Mutations in an antibody Fv against the HigA antidote protein

Target, a HigA family addiction module antidote protein from Candidatus Tokpelaia sp.: MARRIVPNYHPGEVLQARYLFPAGLSAYALARKLHVSPSRIERIIAGRLPVTIDTALRLARFFDMDPHYWLQLQQDFDLSRISISMQTILAEIRPLNYS

Starting Fv: VH: EVQLLESGGGLVQPGGSLRLSCAASGFDSDLPQDMWVRQAPGKGLEWVSSIDPDEGKTFYADTVKGRFTISRDNSKNTLYLQMNSLRAEDTAVYYCARFFWVLGRLFGYWGQGTLVTVSS VL: QSALTQPASVSGSPGQSITISCTGTSSDIEENGSVSWYQQHPGKAPKLMIYDVHKRASGVSNRFSGSKSGNTASLTISGLQAEDEADYYCSSQAGFLTWVFGTGTKVTVL

Predicted starting complex, target first:
């Protein structure tokens, strides 16, 4: 069952705090259930690897939830982080004016 | 740095009630996991109750189900344990504990404990 | 659910290594990736030492290591020091946001 979206958190932090820790699942145990390497899950929960579509589908299947939950968390995190780093470039792009 | 401070312990007669509080300060995560753990004098640790961060789900040891209620007030950053129908075997030091994750690393903080004595 | 079984006491001399066992069912230990260890000095609150079987909590010395084999989890303290004298508890996830603790082990430094 999907939980409330928590903005500005990497999806791996949400996975660890809201799904793994409550269920007593280690990164290793989850990786085995998802048929992926433990390294993939470890890097996701450490915030060093994004949740891809492949991972989102596996998580959604395992936790019986909509894969868009994970993809939205990742998109919100990426948008927040990347828009900050792109402030200078974005300021050079003029909005379209229809008036 | 997180600090947890329990209060509300004391002496109470069997069948009585107490409400324990655990005030948290220094916290900067929206994803904590909170629980109560007790320790009878001279005995080991016993998990009592846990609460989901969203205050939607609560969990209890079989020994306290129906008598204890865990809750959390996010505006006061305070965890509660309402204890009703107290029994002699509920005599223990009650600890609150808070766990949270930062970049794959688990941090666990415990209060100093508050003593509950249930005696005639 | 029954408490996890630990030896009542373990002792060692300074500089030695000691190991504390924590035994449960297959669902408690063998199949459970969420095994933790806590240190408790007299009159103090517990302190998280190890989580997820082998991961050290922040600020915990590398003299502490965790492992498991079959239905037994183990905490190893190498280079034993006087400040390691304390009670040690294992715990595992009994269910969703539910926990079980071990019976506790008193470590004595001789």
């Amino acid at each position: 069952m999907a939980r409330r979206i928590v903005p500005n958190y990497h999806p791996g932090e949400v996975l660890q705090a809201r799904y793994l820790f409550p269920a007593g699942l280690s990164a290793y145990a989850l990786a085995r259930k998802l048929h992926v390497s433990p390294s993939r899950i470890e890097r996701i929960i450490a915030g060093r690897l994004p949740v891809t579509i492949d991972t989102a589908l596996r998580l959604a299947r395992f936790f019986d939830m909509d894969p868009h939950y994970w993809l939205q968390l990742q998109q919100d995190f990426d948008l927040s982080r990347i828009s900050i780093s792109m402030q200078t470039i974005l300021a050079e792009i003029r909005p379209l004016n229809y008036s | 740095e997180v600090q947890l401070l329990e209060s509300g312990g004391g002496l109470v007669q069997p069948g009585g009630s107490l409400r324990l509080s655990c005030a948290a300060s220094g916290f900067d995560s929206d994803l904590p996991q909170d629980m109560w753990v007790r320790q009878a004098p001279g005995k080991g640790l016993e998990w009592v109750s846990s609460i989901d961060p969203d205050e939607g789900k609560t969990f209890y040891a079989d020994t306290v189900k129906g008598r204890f209620t865990i809750s959390r007030d996010n505006s006061k950053n305070t965890l509660y344990l309402q204890m009703n129908s107290l029994r002699a075997e509920d005599t223990a030091v009650y600890y609150c504990a808070r766990f949270f994750w930062v970049l794959g690393r688990l941090f666990g903080y415990w209060g100093q404990g508050t003593l509950v004595t249930v005696s005639s | 659910q029954s408490a996890l079984t630990q030896p009542a006491s373990v002792s060692g001399s300074p500089g030695q290594s000691i190991t504390i066992s924590c035994t449960g069912t297959s669902s408690d230990i063998e199949e459970n990736g969420s095994v933790s260890w806590y240190q408790q000095h007299p009159g103090k609150a517990p302190k998280l030492m190890i989580y997820d079987v082998h991961k050290r909590a922040s600020g915990v010395s590398n003299r502490f290591s965790g492992s498991k084999s079959g239905n037994t989890a183990s905490l190893t303290i190498s280079g034993l020091q006087a400040e390691d004298e304390a009670d040690y508890y294992c715990s595992s996830q009994a269910g969703f946001l539910t926990w079980v603790f071990g019976t506790g082990t008193k470590v004595t430094v001789l």

Binder residues carry VH or VL, target residues have no prefix, and numbering is sequential along each chain. All structures and binding effects here were computed, not measured.

The site centred on the helical stretch from E13 to A23 and the neighbouring loops. In the starting design, which was the first lead, VH L31 lay against V6, Y9, E13, V14, A17 and R18. VH F99, VH W101 and VL W99 gathered around F21, while CDR-L3 met P22, A23 and G24.

1. VH L31W/F99I/G104I was predicted to bind far worse than the start. No reliable pose emerged, so the new contacts were unknown. Tryptophan may have crowded the space around VH L31, and the isoleucines may have disturbed the packing on F21 or the backbone hydrogen bond from VH G104 to I45.

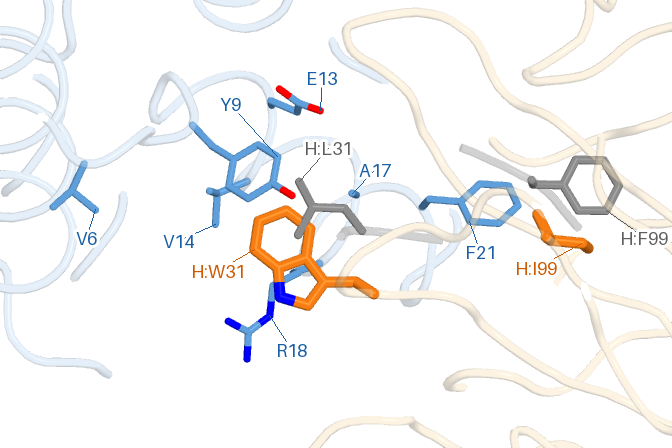
VH L31W/F99I near Y9, A17 and F21, with old side chains gray, new ones orange and target residues blue. Only one of the repeated predictions is pictured each time, with dashes for its possible hydrogen bonds; the text follows the consensus of the predictions, so the two can differ.

2. VH L31I/D54L/F99Y ranked far lower, again without a dependable pose. It removed the charge that had paired VH D54 with R4 and reshaped two hydrophobic contact residues, but the effects could not be separated.

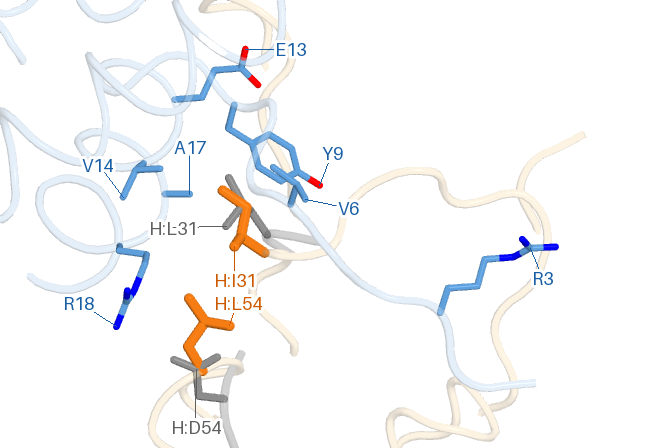
VH L31I/D54L with R3, Y9, V14 and R18.

3. VH D54I with VL S34F/F96Y left computed binding about level. VH I54 exchanged the R4 salt bridge for packing against R18, VL F34 touched F21 instead of G24, and VL Y96 stayed on P22 and A23. Gains and losses may have cancelled, and the start remained the current lead.

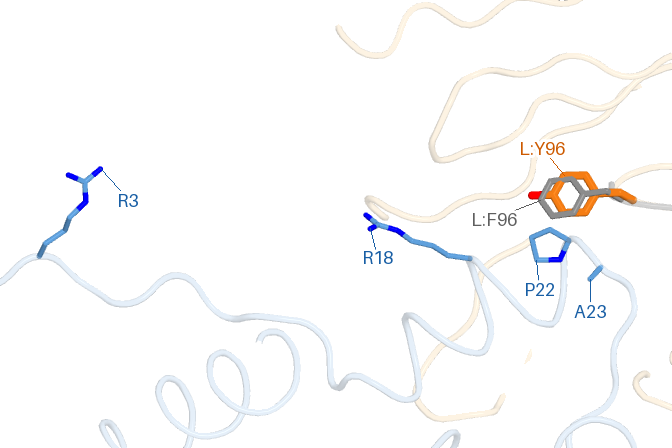
VL F96Y with P22 and A23.

4. VH S29Y with VL G33D/Q93N increased predicted affinity and became the current lead. VH Y29 rested against Y9, which serine had only grazed, and VL D33 added a hydrogen bond to S26. The shorter VL N93 kept the bond to the P22 backbone. Fuller contact with the two target loops plausibly helped.

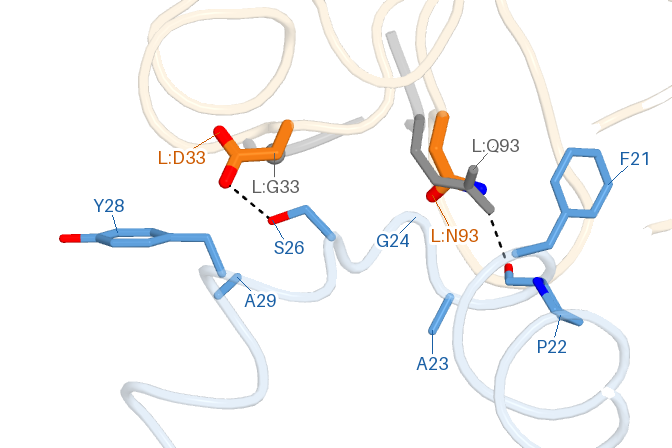
VL G33D/Q93N with P22, G24 and S26.

5. VH W101F with VL D33I was predicted to strengthen binding further, and both were carried forward. VH F101 covered Q16, A17 and F21 as tryptophan had. VL I33 gave up the S26 hydrogen bond, but VL E31 gained a salt bridge to R32, VL S34 a backbone bond to G24, and VL D52 contact with S26. The benefit may have come from these neighbours settling.

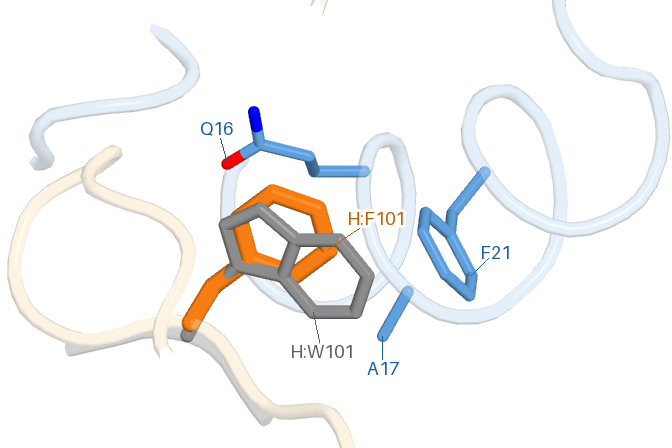
VH W101F with Q16, A17 and F21.

6. With VH F99L and VL L97I, computed binding went down sharply. VH L99 still touched F21, but VL I97 lost both the packing and the backbone hydrogen bond to P22. Isoleucine branches close to the backbone and may have distorted that loop, while leucine may have been a poor substitute for a ring.

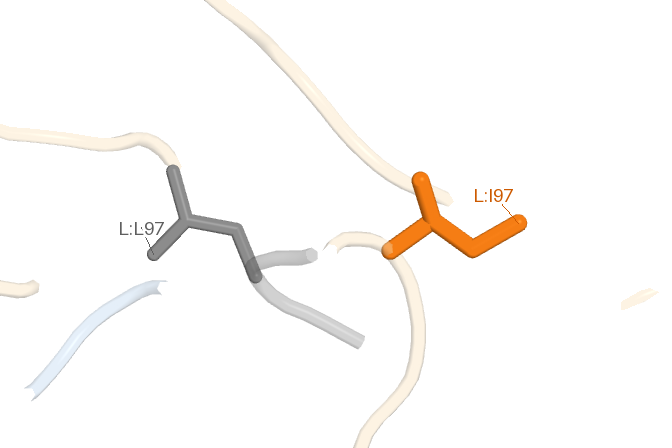
VL L97I, with the old binder laid onto the new pose.

7. VH D52N with VL F96M was predicted to bind worse. Neither residue at VH 52 held a stable contact, whereas VL M96 lost the ring's contact with P22. The pose moved and the bond from VL L97 to P22 disappeared, suggesting that the ring had helped seat CDR-L3.

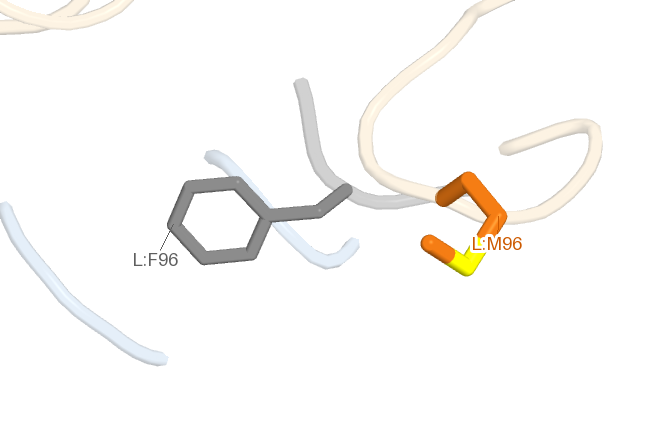
VL F96M, with the old binder superposed on the new pose.

8. VH D30I/F99K with VL S34R ranked far below the current lead and gave no trustworthy pose. The original residues had touched Y9, F21 and G24, respectively. Burying a lysine charge beside F21 was one plausible cost, and fitting arginine against G24 another.

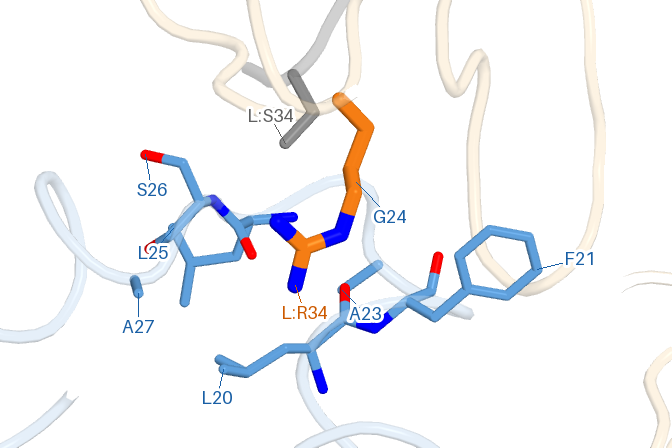
VL S34R laid onto the earlier pose, near G24, L25 and S26.

9. VL E31W/K55A/N93L decreased predicted affinity greatly. The salt bridges to R32 and E42 were gone, and VL L93 still lay on A23 and G24 but could not replace the amide's hydrogen bonds to the target backbone. Nonpolar contact apparently did not repay the combined polar losses.

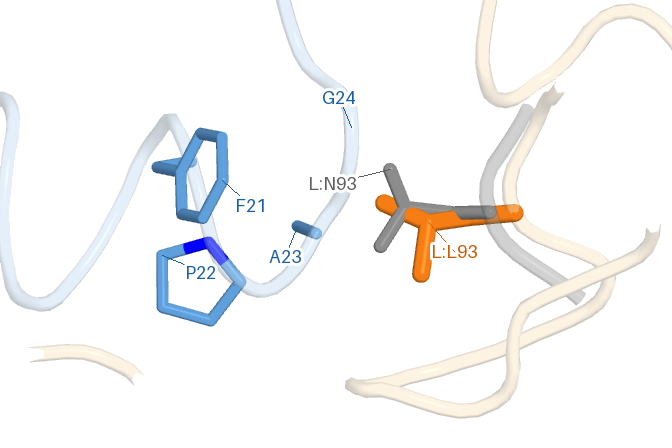
VL N93L with F21, P22, A23 and G24.

10. VH G26N with VL S34G/D52K was predicted to weaken binding severely. VH 26 stayed out of contact. VL G34 lost the backbone bond to G24, and VL K52 left S26 to bond with Q16. The pose shifted, and new VL I33 contacts along G24 to S26 seemingly failed to offset lost links to I45 and R32.

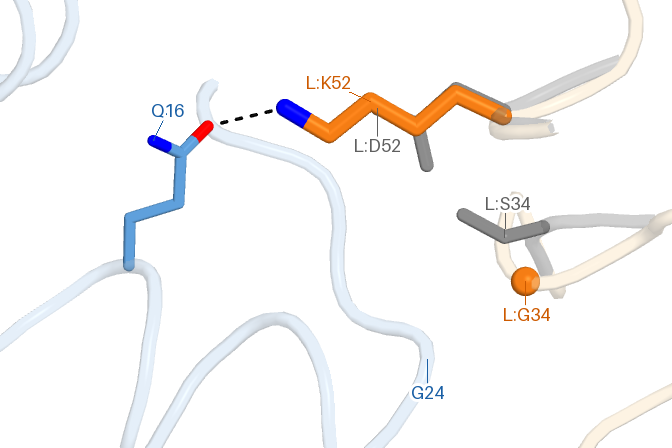
VL S34G/D52K with Q16 and G24, the old binder laid onto the new pose.

11. VH Q33M with VL W99F ranked about the same and was not kept. VH M33 traded a hydrogen bond to the A17 backbone for wider packing over R18, F21 and P22, while the smaller VL F99 hardly reached F21. These changes may have balanced.

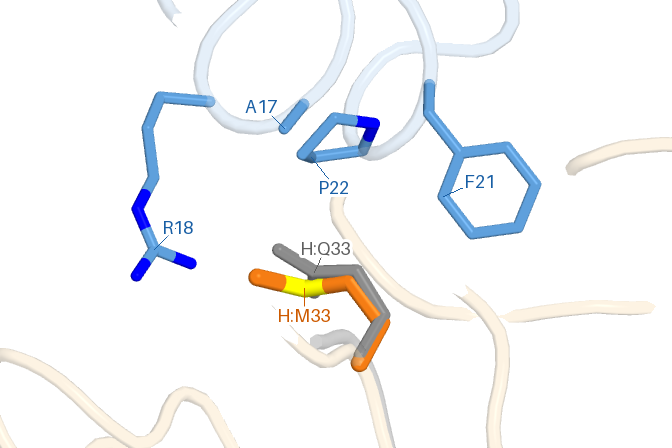
VH Q33M with A17, R18, F21 and P22.

12. For VH D54E/F101P with VL N32T, computed binding went down. VH E54 preserved the lead's salt bridge to R18, and VL T32 kept A29 while adding L25. VH P101 no longer reached F21, making the missing ring, or proline's constraint on the loop, the likelier cause.

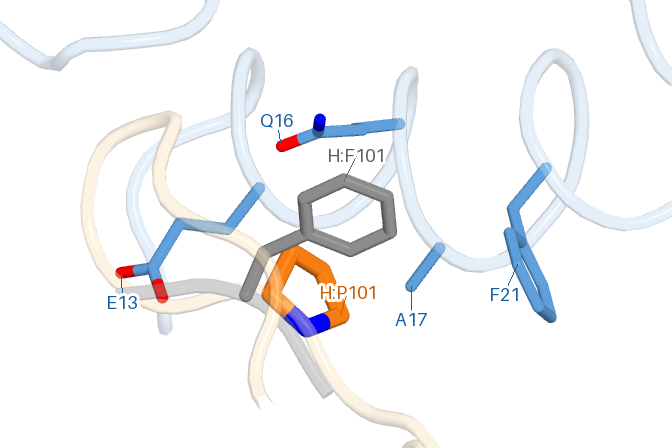
VH F101P with Q16, A17 and F21.

13. VH D54N with VL D52E was predicted to bind much worse. Neutral VH N54 touched R18 without a salt bridge, and the longer VL E52 left S26. The Fv shifted and lost its links to I45, R32 and E42, so two chemically modest changes appeared to unsettle much of the interface.

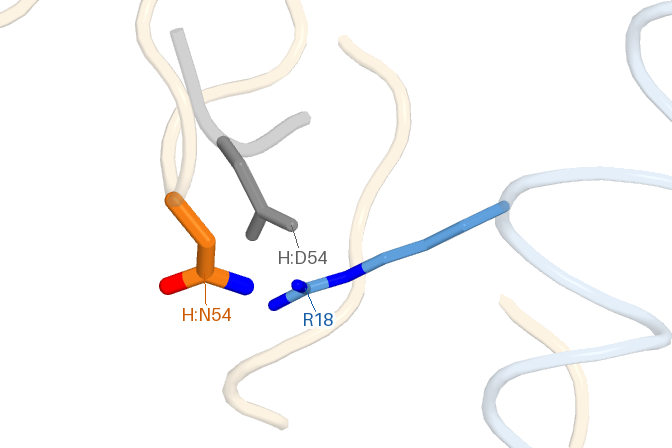
VH D54N with R18.

14. VH D30L/F99N/F101Y caused a large decrease in predicted affinity. All three positions kept their partners, although contacts with R18, S26 and R32 were lost elsewhere. The local contacts did not explain the drop, but added polarity around F21 may have contributed.

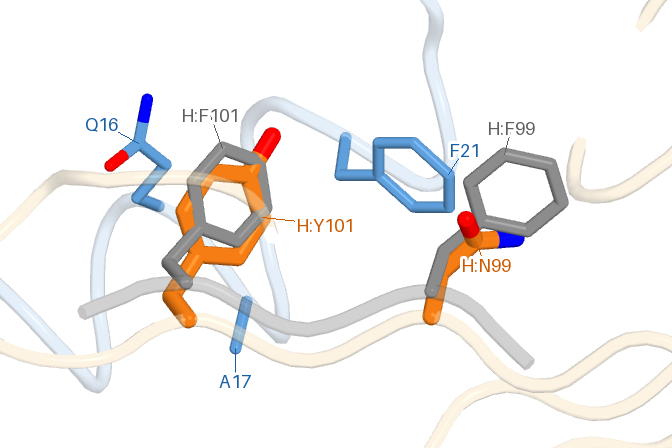
VH F99N/F101Y with Q16, A17 and F21.

15. VH F99M with VL D52N ranked lower. VH M99 lost hold of F21, VL N52 left S26, and the links to I45 and R32 broke. The pose moved as in mutants 10 and 13, hinting that VL D52 helped position the Fv, though it was never changed alone.

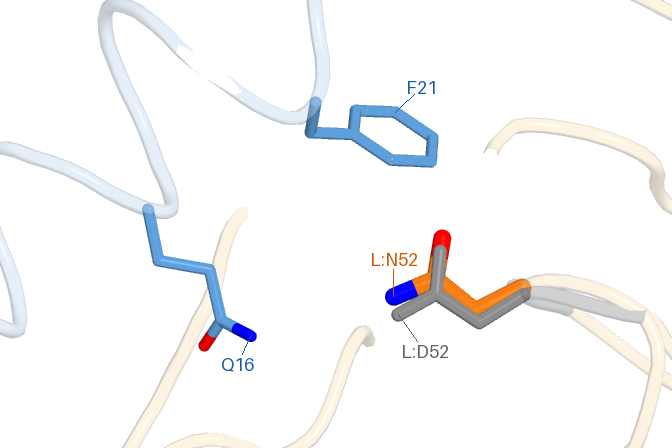
VL D52N with Q16 and F21, the old binder laid onto the new pose.

16. VH P32T/Q33V/G56L was predicted to bind better and became the current lead. VH V33 kept contact with F21 without the A17 hydrogen bond, and VH 32 and VH 56 had no stable contacts before or after. VH M35 now reached F21, while VH L31 gained a hydrogen bond to Y9 and VL N93 one to the F21 backbone. VH D30 lost its packing on Y9. A rearranged CDR-H1 could explain the gain, though no single mutation could be credited.

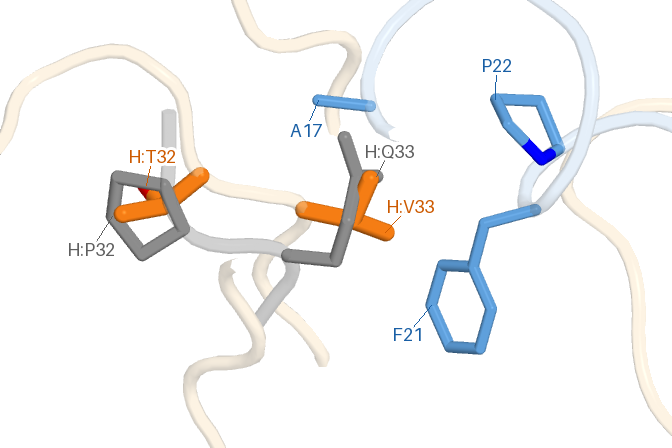
VH P32T/Q33V with A17, F21 and P22.

17. VH F27A with VL K55H left predicted affinity essentially unchanged and was not adopted. VH 27 had no lasting contact in either form. VL H55 merely brushed E42, suggesting that the lysine's salt bridge had contributed little.

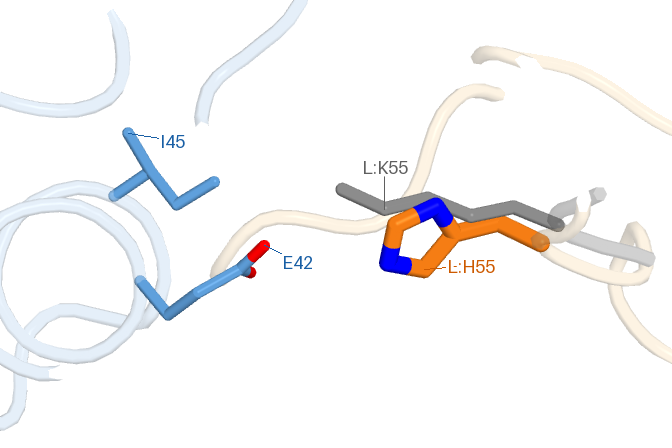
VL K55H with E42 and I45.

The best design was mutant 16, which ranked far higher than the start and carried VH S29Y/P32T/Q33V/G56L/W101F and VL G33I/Q93N.

Final Fv: VH: EVQLLESGGGLVQPGGSLRLSCAASGFDYDLTVDMWVRQAPGKGLEWVSSIDPDELKTFYADTVKGRFTISRDNSKNTLYLQMNSLRAEDTAVYYCARFFFVLGRLFGYWGQGTLVTVSS VL: QSALTQPASVSGSPGQSITISCTGTSSDIEENISVSWYQQHPGKAPKLMIYDVHKRASGVSNRFSGSKSGNTASLTISGLQAEDEADYYCSSNAGFLTWVFGTGTKVTVL

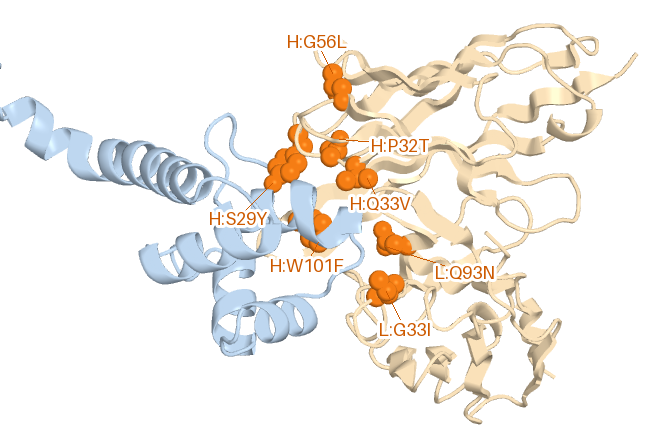
The final complex, with the target pale blue, the binder pale orange and side chains that differ from the start as orange spheres.

Overall, the predictions favored a hydrophobic enclosure for F21, built from the rings of VH F99, VH F101 and VL W99 together with VH V33, VH M35 and VH L106. Every mutant that replaced VH F99 ranked lower, though each carried other mutations. Toward Y9 and the adjoining helix, the preferred design used tyrosine at VH 29, leucine at VH 31 and an acid at VH 54 facing R18.

From P22 to S26, the predictions favored a ring at VL 96, hydrogen bonds to the target backbone from VL S34, VL N93 and VL L97, and the short acid VL D52. VH G104 supplied a further backbone bond to I45. The E42 salt bridge and the A17 hydrogen bond appeared dispensable. The changes to avoid, judging from combined mutations, were polar or charged replacements for the rings around F21, any of the tested replacements for VL D52, and substitutions that broke the backbone bonds at P22 and G24.